User: What chemical problem does this site on the divalent-cation tolerance protein CutA pose for an antibody?

Reply: The site, on a CutA from the Bacteroidota/Chlorobiota group, spans helices, strands and loops. It mixes glutamates with arginines, amides and aromatic rings, so a binder must replace the water around polar groups while accommodating both signs of charge. All structures and outcomes here are model predictions, untested by experiment.

User: These are the starting sequences.

Target: MEKNQDLQIVFVTTNHYENASMMARNIISEQLAACCSVVPNVTSFYNWEEKLIENNEYMMIIKTTAEKLNDLENRIQQLHEYEIPEIIAIPASSVSLSYLNWMNRVLPSNDNNL

Antibody Fv: VH: DVQLQESGPSLVKPSQTLSLTCSVTGDSVTRQKWSWIRKFPGNRLEYMGYVQSGRNNVYNPSLKSRISITRDTSKNQYYLDLNSVTTEDTATYYCANHMGYYWGQGTLVTVSA VL: DIVLTQSPATLSVTPGNSVSLSCRASQSVNMNVHWYQQKSHESPRLLIKYANTLSSGIPSRFSGSGSGTDFTLSINSVETEDFGMYFCQQLYSPLHTFGGGTKLEIK

Structure prediction before any mutation:
């Protein structure tokens, strides 16, 4: 396992599979993320305008790099139907070397695209 | 069940401000992005823009200096203001959510002297 | 602006026959295309979401296909209630745009 300062795991939730699938297709094709997994049957509990909301959702688990985070967030904000979508990033502390190499190959740095 | 209803004047004079209200039921005006769309005579649809919080609203560049979309969370309503109208702004105006799942009935606004 | 070009402008068909309507985008929009039906004096009715997903309550004779720049709405065995205007919409950019529409009319 390689110690990593660059790999980010981003969580996003949405109401419908087709919204998650649409966002995944766009962020992958636009090289904002290397991989996106969609987890069904997520029950979310939260307060909204002083009401407790219970909602069945889909969770996107997105793998990207720190360089891409701001553009990824902006793109998800544009594509997401909710005004305040859940978008949370955490750094991966370690990653296998082969996976990291694959990610760097599919998500070249902006400098590498010169 | 999300329902949208437009309200406002059906006749506006040139150079005035067109002001419309959309009443939202079945969802909060703060949970989604809410838009205005208009249909001109001749069946051309134009996406006018949408309101959001925490980020700038998105407006059609052809309307950018004249359009304002705002909302009132206490009334669960959002609004269209279109300044300095001309007869070319005669159209049926629809409120809708940003993704186009829900539409109001539409309201015809005629701009004439 | 992303321009959507719908063709044909008018399509005349005998009920019971099948038709295909075209929507072409000026740049790739991936699968971010909706299709709407609009009859006289009604609001648009969402038929197809994201190129190929049938909207709830829409008859299965409607289907959508395509990606990138070329999109097709298909109506299998057209019924008399299907006559009206059909619009495509791209949702790829923050500012959505619509096609010019195709009028489906009785032959």
């Amino acid at each position: 396992m390689e110690k990593n300062q660059d790999l980010q795991i981003v969580f996003v939730t949405t109401n419908h599979y087709e919204n998650a699938s649409m966002m995944a297709r766009n962020i992958i094709s636009e090289q904002l993320a290397a991989c996106c997994s969609v987890v069904p049957n997520v029950t979310s509990f939260y307060n909204w305008e002083e009401k407790l909301i219970e909602n069945n959702e889909y969770m996107m688990i997105i793998k990207t790099t720190a360089e891409k985070l701001n553009d990824l967030e902006n793109r998800i904000q544009q594509l997401h139907e909710y005004e305040i979508p859940e978008i949370i990033a955490i750094p991966a502390s370690s990653v296998s070397l082969s996976y990291l190499n694959w990610m760097n190959r599919v998500l070249p740095s902006n400098d590498n695209n010169l | 069940d999300v329902q949208l209803q437009e309200s406002g004047p059906s006749l506006v004079k040139p150079s005035q401000t067109l002001s419309l209200t959309c009443s939202v039921t079945g969802d909060s005006v703060t949970r989604q992005k809410w838009s205005w769309i208009r249909k001109f005579p001749g069946n051309r649809l134009e996406y006018m823009g949408y309101v959001q919080s925490g980020r700038n609203n998105v407006y059609n560049p052809s309307l950018k200096s004249r359009i304002s979309i705002t909302r009132d969370t206490s009334k669960n309503q959002y609004y269209l203001d279109l300044n300095s109208v001309t007869t070319e702004d005669t159209a049926t105006y629809y409120c809708a959510n940003h993704m186009g799942y829900y539409w109001g009935q539409g309201t015809l606004v005629t701009v004439s002297a | 602006d992303i321009v959507l070009t719908q063709s044909p402008a008018t399509l005349s068909v005998t009920p019971g026959n099948s038709v295909s309507l075209s929507c072409r985008a000026s740049q790739s929009v991936n699968m971010n295309v909706h299709w709407y039906q609009q009859k006289s004096h009604e609001s648009p009715r969402l038929l197809i979401k994201y190129a190929n997903t049938l909207s709830s309550g829409i008859p299965s004779r409607f289907s959508g296909s395509g990606s990138g720049t070329d999109f097709t709405l298909s109506i299998n065995s057209v019924e008399t209630e299907d006559f009206g205007m059909y619009f495509c919409q791209q949702l790829y950019s923050p500012l959505h745009t619509f096609g010019g529409g195709t009028k489906l009319e009785i032959k």

How are residues named?

Reply: Numbering runs sequentially along each chain. H: and L: mark the antibody's heavy and light chains, and unprefixed residues belong to the target. Each candidate is compared with the template, the best design so far.

User: H:Q32 in CDR-H1 only grazes E81 and E83, while L:N32 in CDR-L1 hydrogen-bonds to N26. Is a candidate with H:Q32F and L:N32D predicted to bind more strongly?

Reply: Yes, it appears to, and it becomes the template. The phenylalanine lies against E81 and Y82, and the aspartate keeps the bond to N26. Fuller coverage of the target loop may explain the gain, though neither mutation can be credited separately.

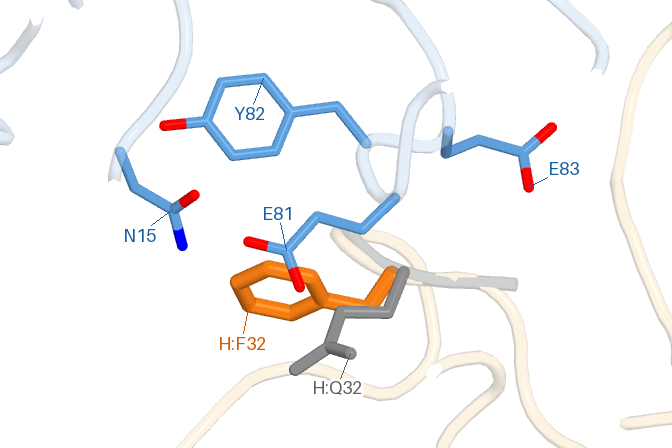
H:Q32F beside N15, E81, Y82 and E83, with the old side chain gray, the new one orange and target residues blue. Throughout, dashed lines are the polar contacts of just the one model drawn; only those that persist from model to model count as bonds in the text.

User: H:M99 in CDR-H3 rests against E81. Does H:M99H reduce the predicted affinity?

Reply: No, affinity seems steady, so the template stays. Histidine keeps that contact and hydrogen-bonds to N19, E81 and the L79 backbone. The new bonds may only repay the cost of stripping water from these groups.

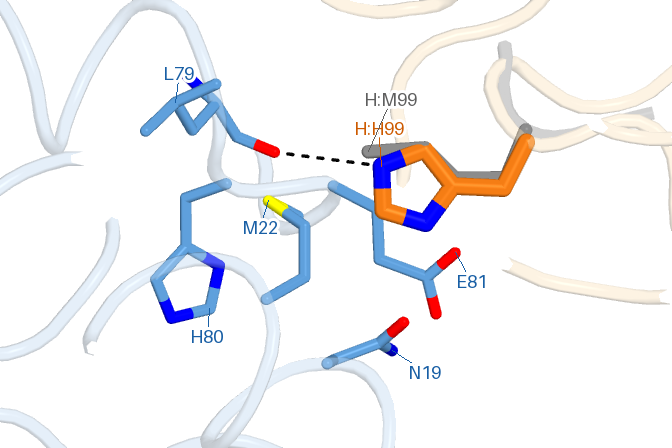
H:M99H with N19, M22, L79, H80 and E81.

User: L:Y50 in CDR-L2 covers E18, N19 and M22 and hydrogen-bonds to N19. Would L:Y50H outcompete the template?

Reply: Plausibly not; they look evenly matched in the model, and tyrosine stays. Histidine loses N19 but still meets E18 and M22, suggesting that a smaller ring suffices against this helix.

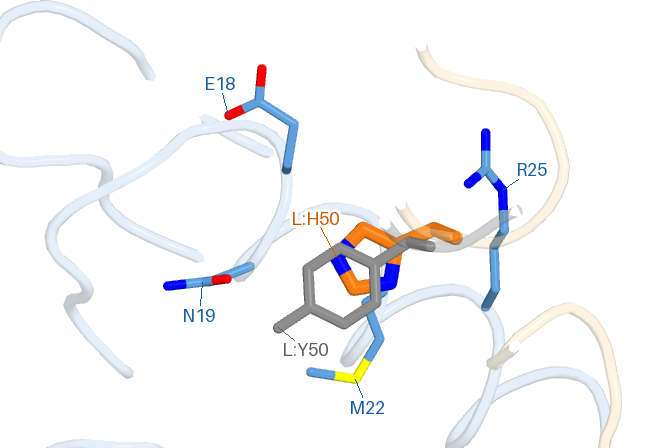
L:Y50H with E18, N19, M22 and R25.

User: H:S28 hydrogen-bonds to E49, and H:K33 to the backbone of Q77 and H80. Are H:S28G and H:K33N together predicted to strengthen binding?

Reply: No, binding appears comparable, and neither is kept. Glycine gives up E49, while asparagine bonds to the backbone of E81 and Y82 and leans on E83. Nearby, H:R71 settles against E83 and H:S53 loses its backbone bond to it. The gains and losses may simply cancel.

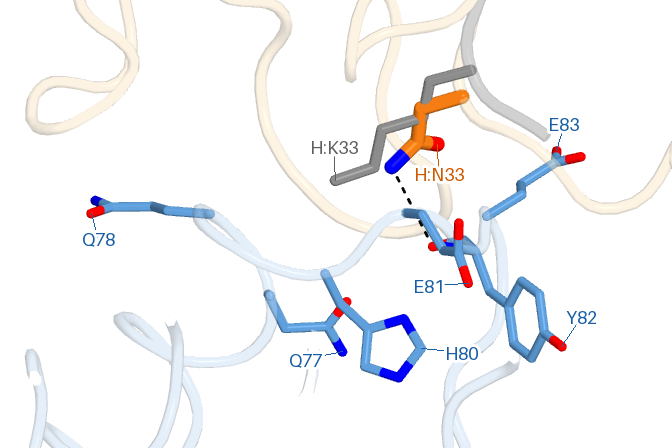
H:K33N with Q77, Q78, H80, E81, Y82 and E83.

User: L:D32 bonds to N26. L:Y92 in CDR-L3 lies against E30 and hydrogen-bonds to it, and its backbone bonds to R75. Does combining L:D32L and L:Y92E reduce affinity?

Reply: Yes, predicted affinity falls sharply, so the template stands. Leucine touches M22, N26 and L79 but cannot supply the hydrogen bond. Glutamate forms a salt bridge with R75, yet sits near the negative E30. CDR-L1 also loses its contacts with R25 and S29. The missing bond, the charge repulsion or both could be responsible.

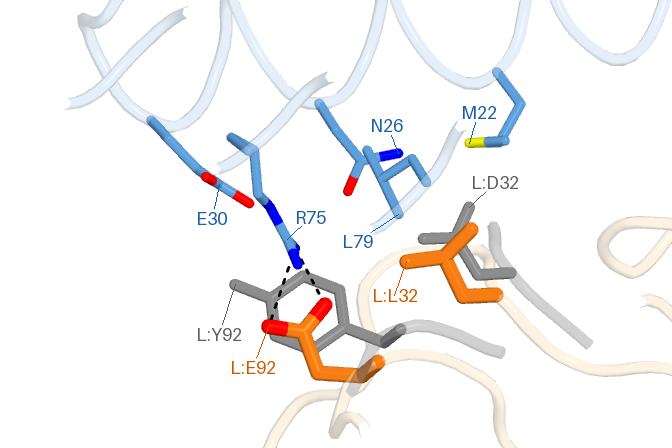
L:Y92E and L:D32L with M22, N26, E30, R75 and L79.

User: H:G54 in CDR-H2 hardly reaches E83, and H:Y101 in CDR-H3 hydrogen-bonds to N19. Would H:G54R with H:Y101W outcompete the template?

Reply: Yes, the predictions suggest it would, and both are carried forward. The arginine bonds to E83 through its backbone and rests on I84, while tryptophan trades N19 for contact with H16. H:K33 and H:H98 also close in on E81. Broader packing is a plausible cause, but either mutation could supply the benefit.

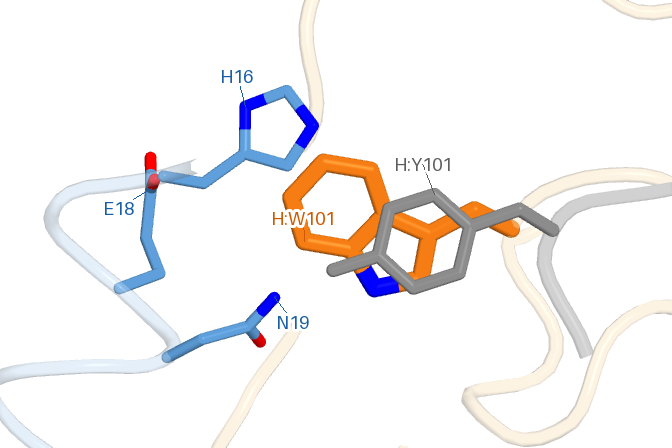
H:Y101W with H16, E18 and N19.

User: L:D32 still bonds to N26. Is L:D32G alone predicted to bind more strongly?

Reply: No, it appears to bind far more weakly, and aspartate stays. Glycine makes no lasting contact, and heavy-chain packing against W48 and E81 slips too. Asparagine and aspartate both bond to N26, whereas glycine and leucine do not, so that bond probably helps seat the antibody. Glycine may also loosen the loop.

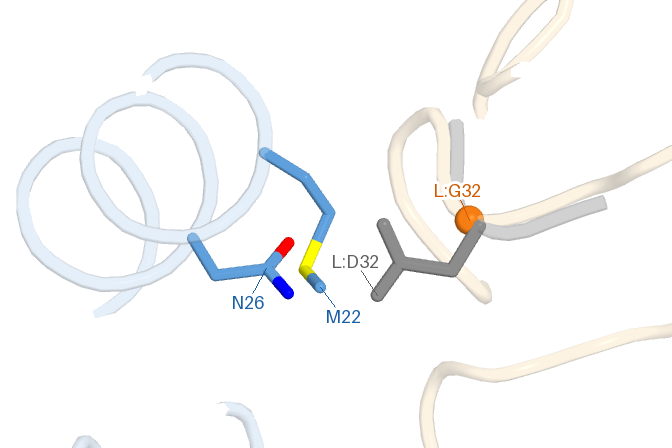
L:D32G with M22 and N26.

User: H:T30 in CDR-H1 hydrogen-bonds to W48 and E49 and presses against E49. Does H:T30S reduce affinity?

Reply: No, predicted affinity increases, making this the template. Serine lacks threonine's methyl group and keeps the hydrogen bonds without the packing on E49. The contacts do not explain the gain.

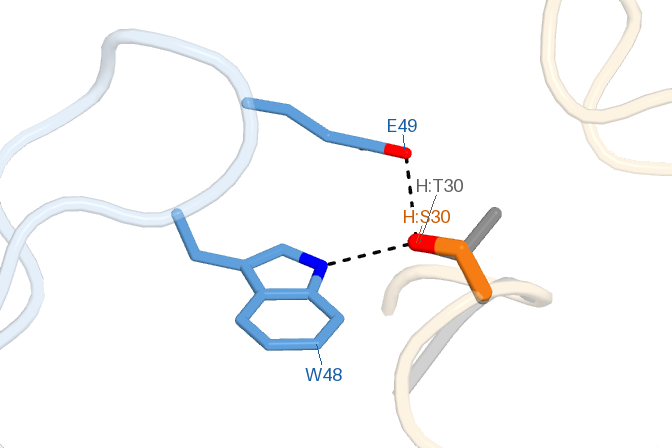
H:T30S with W48 and E49.

User: H:H98 in CDR-H3 touches E81. Would H:H98F outcompete the template?

Reply: Yes, in the model it would, so phenylalanine is adopted. Its ring lies against both H80 and E81. A less polar ring probably covers this loop at a lower cost in displaced water.

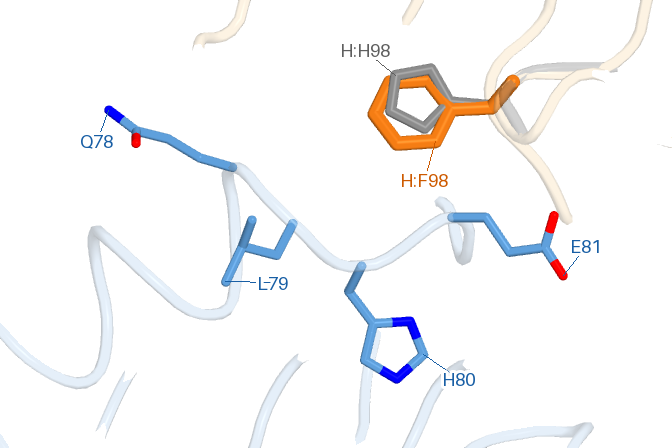
H:H98F with Q78, L79, H80 and E81.

User: H:S28 bonds to E49, and L:M31 in CDR-L1 lies along R25. Is a candidate with H:S28G and L:M31K predicted to bind more strongly?

Reply: No, it appears comparable, and the template is unchanged. The E49 bond disappears again, and L:Y92 picks up contact with N26. Lysine still lies along R25 despite their shared charge, perhaps using its hydrocarbon stem as methionine would.

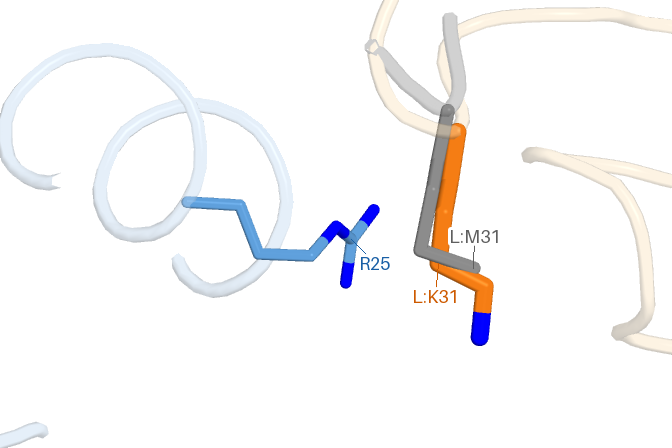
L:M31K with R25.

User: L:P94 in CDR-L3 only brushes Q78. Does L:P94Q reduce affinity?

Reply: No, predicted affinity holds steady, and proline is retained. Glutamine makes fuller contact with Q78 but no hydrogen bond, which seems too little to matter.

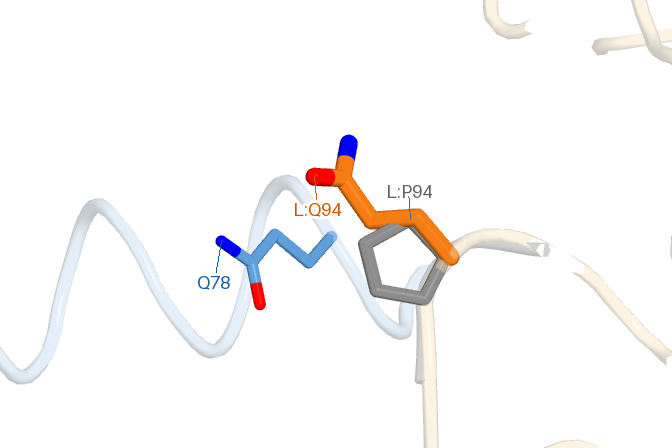
L:P94Q with Q78.

User: H:S30 bonds to W48 and E49, while L:Y92 engages E30 and R75. Would H:S30W with L:Y92E outcompete the template?

Reply: No, it is predicted to lose by a wide margin, and both are dropped. Tryptophan meets W48 but forfeits serine's hydrogen bonds. Its neighbors also let go, H:S28 of E49 and H:R31 of Y46 and W48, which suggests crowding. Glutamate again pairs with R75 while sitting near E30. It is common to both candidates carrying L:Y92E and their large losses, but each has another plausible culprit.

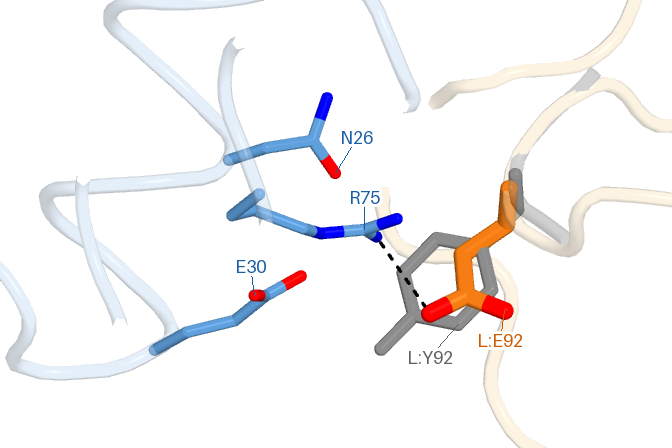
L:Y92E with N26, E30 and R75.

User: H:R55 in CDR-H2 rests on Q77. Is H:R55K predicted to bind more strongly?

Reply: No, it appears about equal, so arginine stays. Lysine finds no stable partner, H:R54 loses E83 and I84, and H:S28 loses E49. These contacts may individually contribute little.

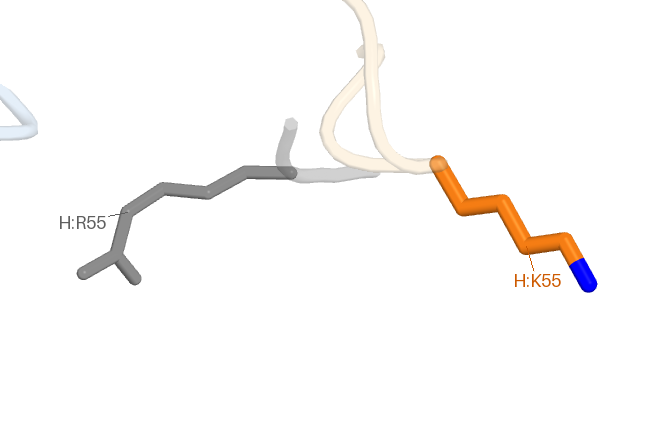
H:R55K, with the old binder laid onto the new pose and no target residue close enough to draw.

User: L:N30 in CDR-L1 hydrogen-bonds to N26 and S29. Does L:N30D reduce affinity?

Reply: No, affinity seems unchanged in the prediction, and the template stays. Aspartate keeps S29, loses N26 and comes near E30. A like charge near E30 is therefore not always costly, perhaps because water can screen it here.

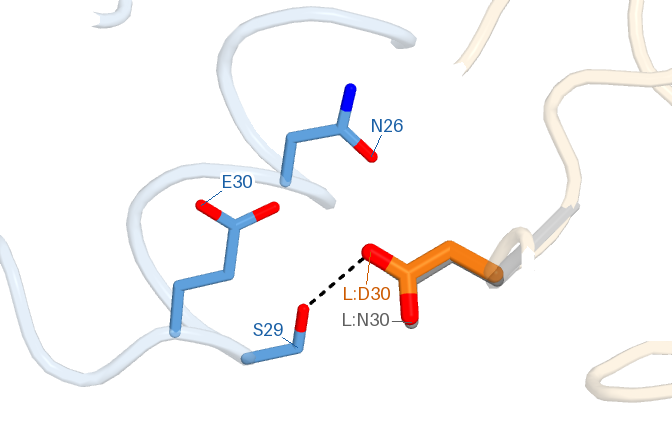
L:N30D with N26, S29 and E30.

User: H:F98 covers H80 and E81, and L:Y92 still contacts E30 and R75. Would H:F98E with L:Y92R outcompete the template?

Reply: No, it is expected to lose heavily, so neither is kept. Glutamate makes no lasting contact, and H:K33 loses its hold on E81. Arginine bonds to N26 and forms a salt bridge with E30, but now approaches the positive R75. Either charge at L:92 thus meets a repelling neighbor, although losing the H:F98 ring could also account for this result.

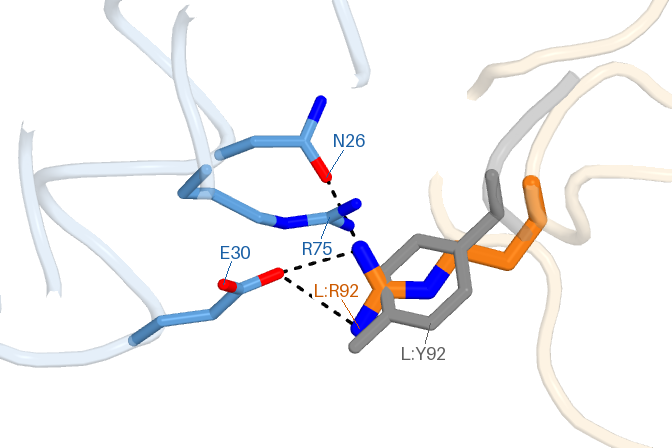
L:Y92R with N26, E30 and R75.

User: H:F32 lies against E81 and Y82. Is H:F32M predicted to bind more strongly?

Reply: No, it appears comparable, and phenylalanine stays. Methionine covers the same residues, suggesting that nonpolar bulk matters more here than an aromatic ring.

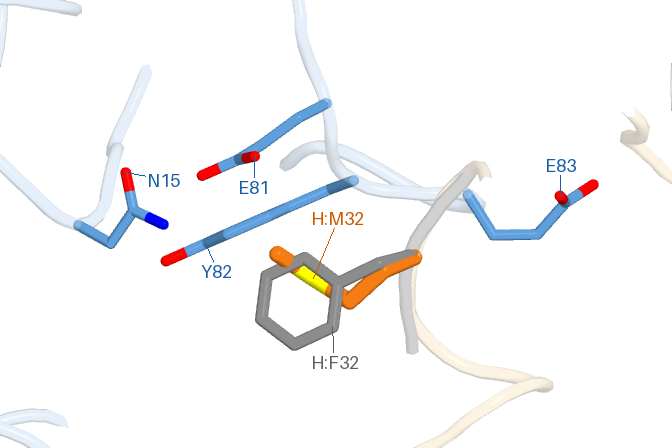
H:F32M with N15, E81, Y82 and E83.

User: Which design comes out best overall?

Reply: The template carrying H:T30S, H:Q32F, H:G54R, H:H98F, H:Y101W and L:N32D. It is predicted to bind far more strongly than the start, with a confidently modelled interface.

Final Fv: VH: DVQLQESGPSLVKPSQTLSLTCSVTGDSVSRFKWSWIRKFPGNRLEYMGYVQSRRNNVYNPSLKSRISITRDTSKNQYYLDLNSVTTEDTATYYCANFMGWYWGQGTLVTVSA VL: DIVLTQSPATLSVTPGNSVSLSCRASQSVNMDVHWYQQKSHESPRLLIKYANTLSSGIPSRFSGSGSGTDFTLSINSVETEDFGMYFCQQLYSPLHTFGGGTKLEIK

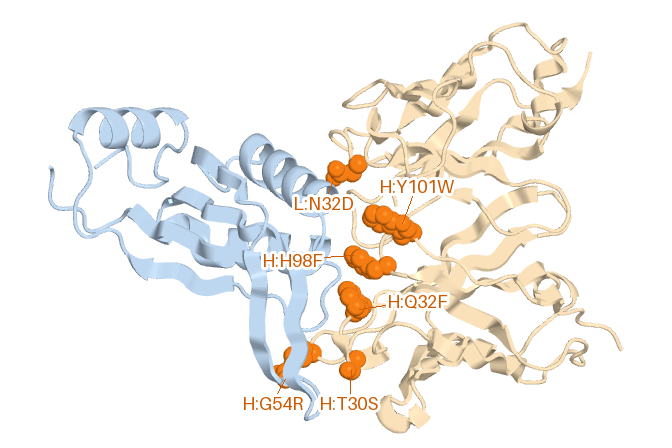
The whole final complex, with the target pale blue, the binder pale orange and side chains that differ from the start as orange spheres.

User: What does this target want from a binder?

Reply: The predictions favor nonpolar cover on the loop from H80 to Y82, with phenylalanine at H:98 and phenylalanine or methionine at H:32. Around it, H:R31 holds Y46, W48 and the E83 backbone, while H:S53 and the framework residue H:R71 engage E83, though none of these is varied. Serine is favored at H:30, beside W48 and E49. Arginine at H:54 and tryptophan at H:101 are favored as a pair.

On the helical side, the predictions favor a short hydrogen-bonding side chain at L:32 for N26 and a ring at L:50 over E18 and M22. Neutral tyrosine looks the safest choice at L:92, between E30 and R75. The substitutions tried at H:28, H:33, H:55, H:99, L:30, L:31 and L:94 make little predicted difference.

The clearest thing to avoid is glycine at L:32. Leucine there, either charge at L:92, tryptophan at H:30 and glutamate at H:98 are also suspect, although each appears only alongside another mutation.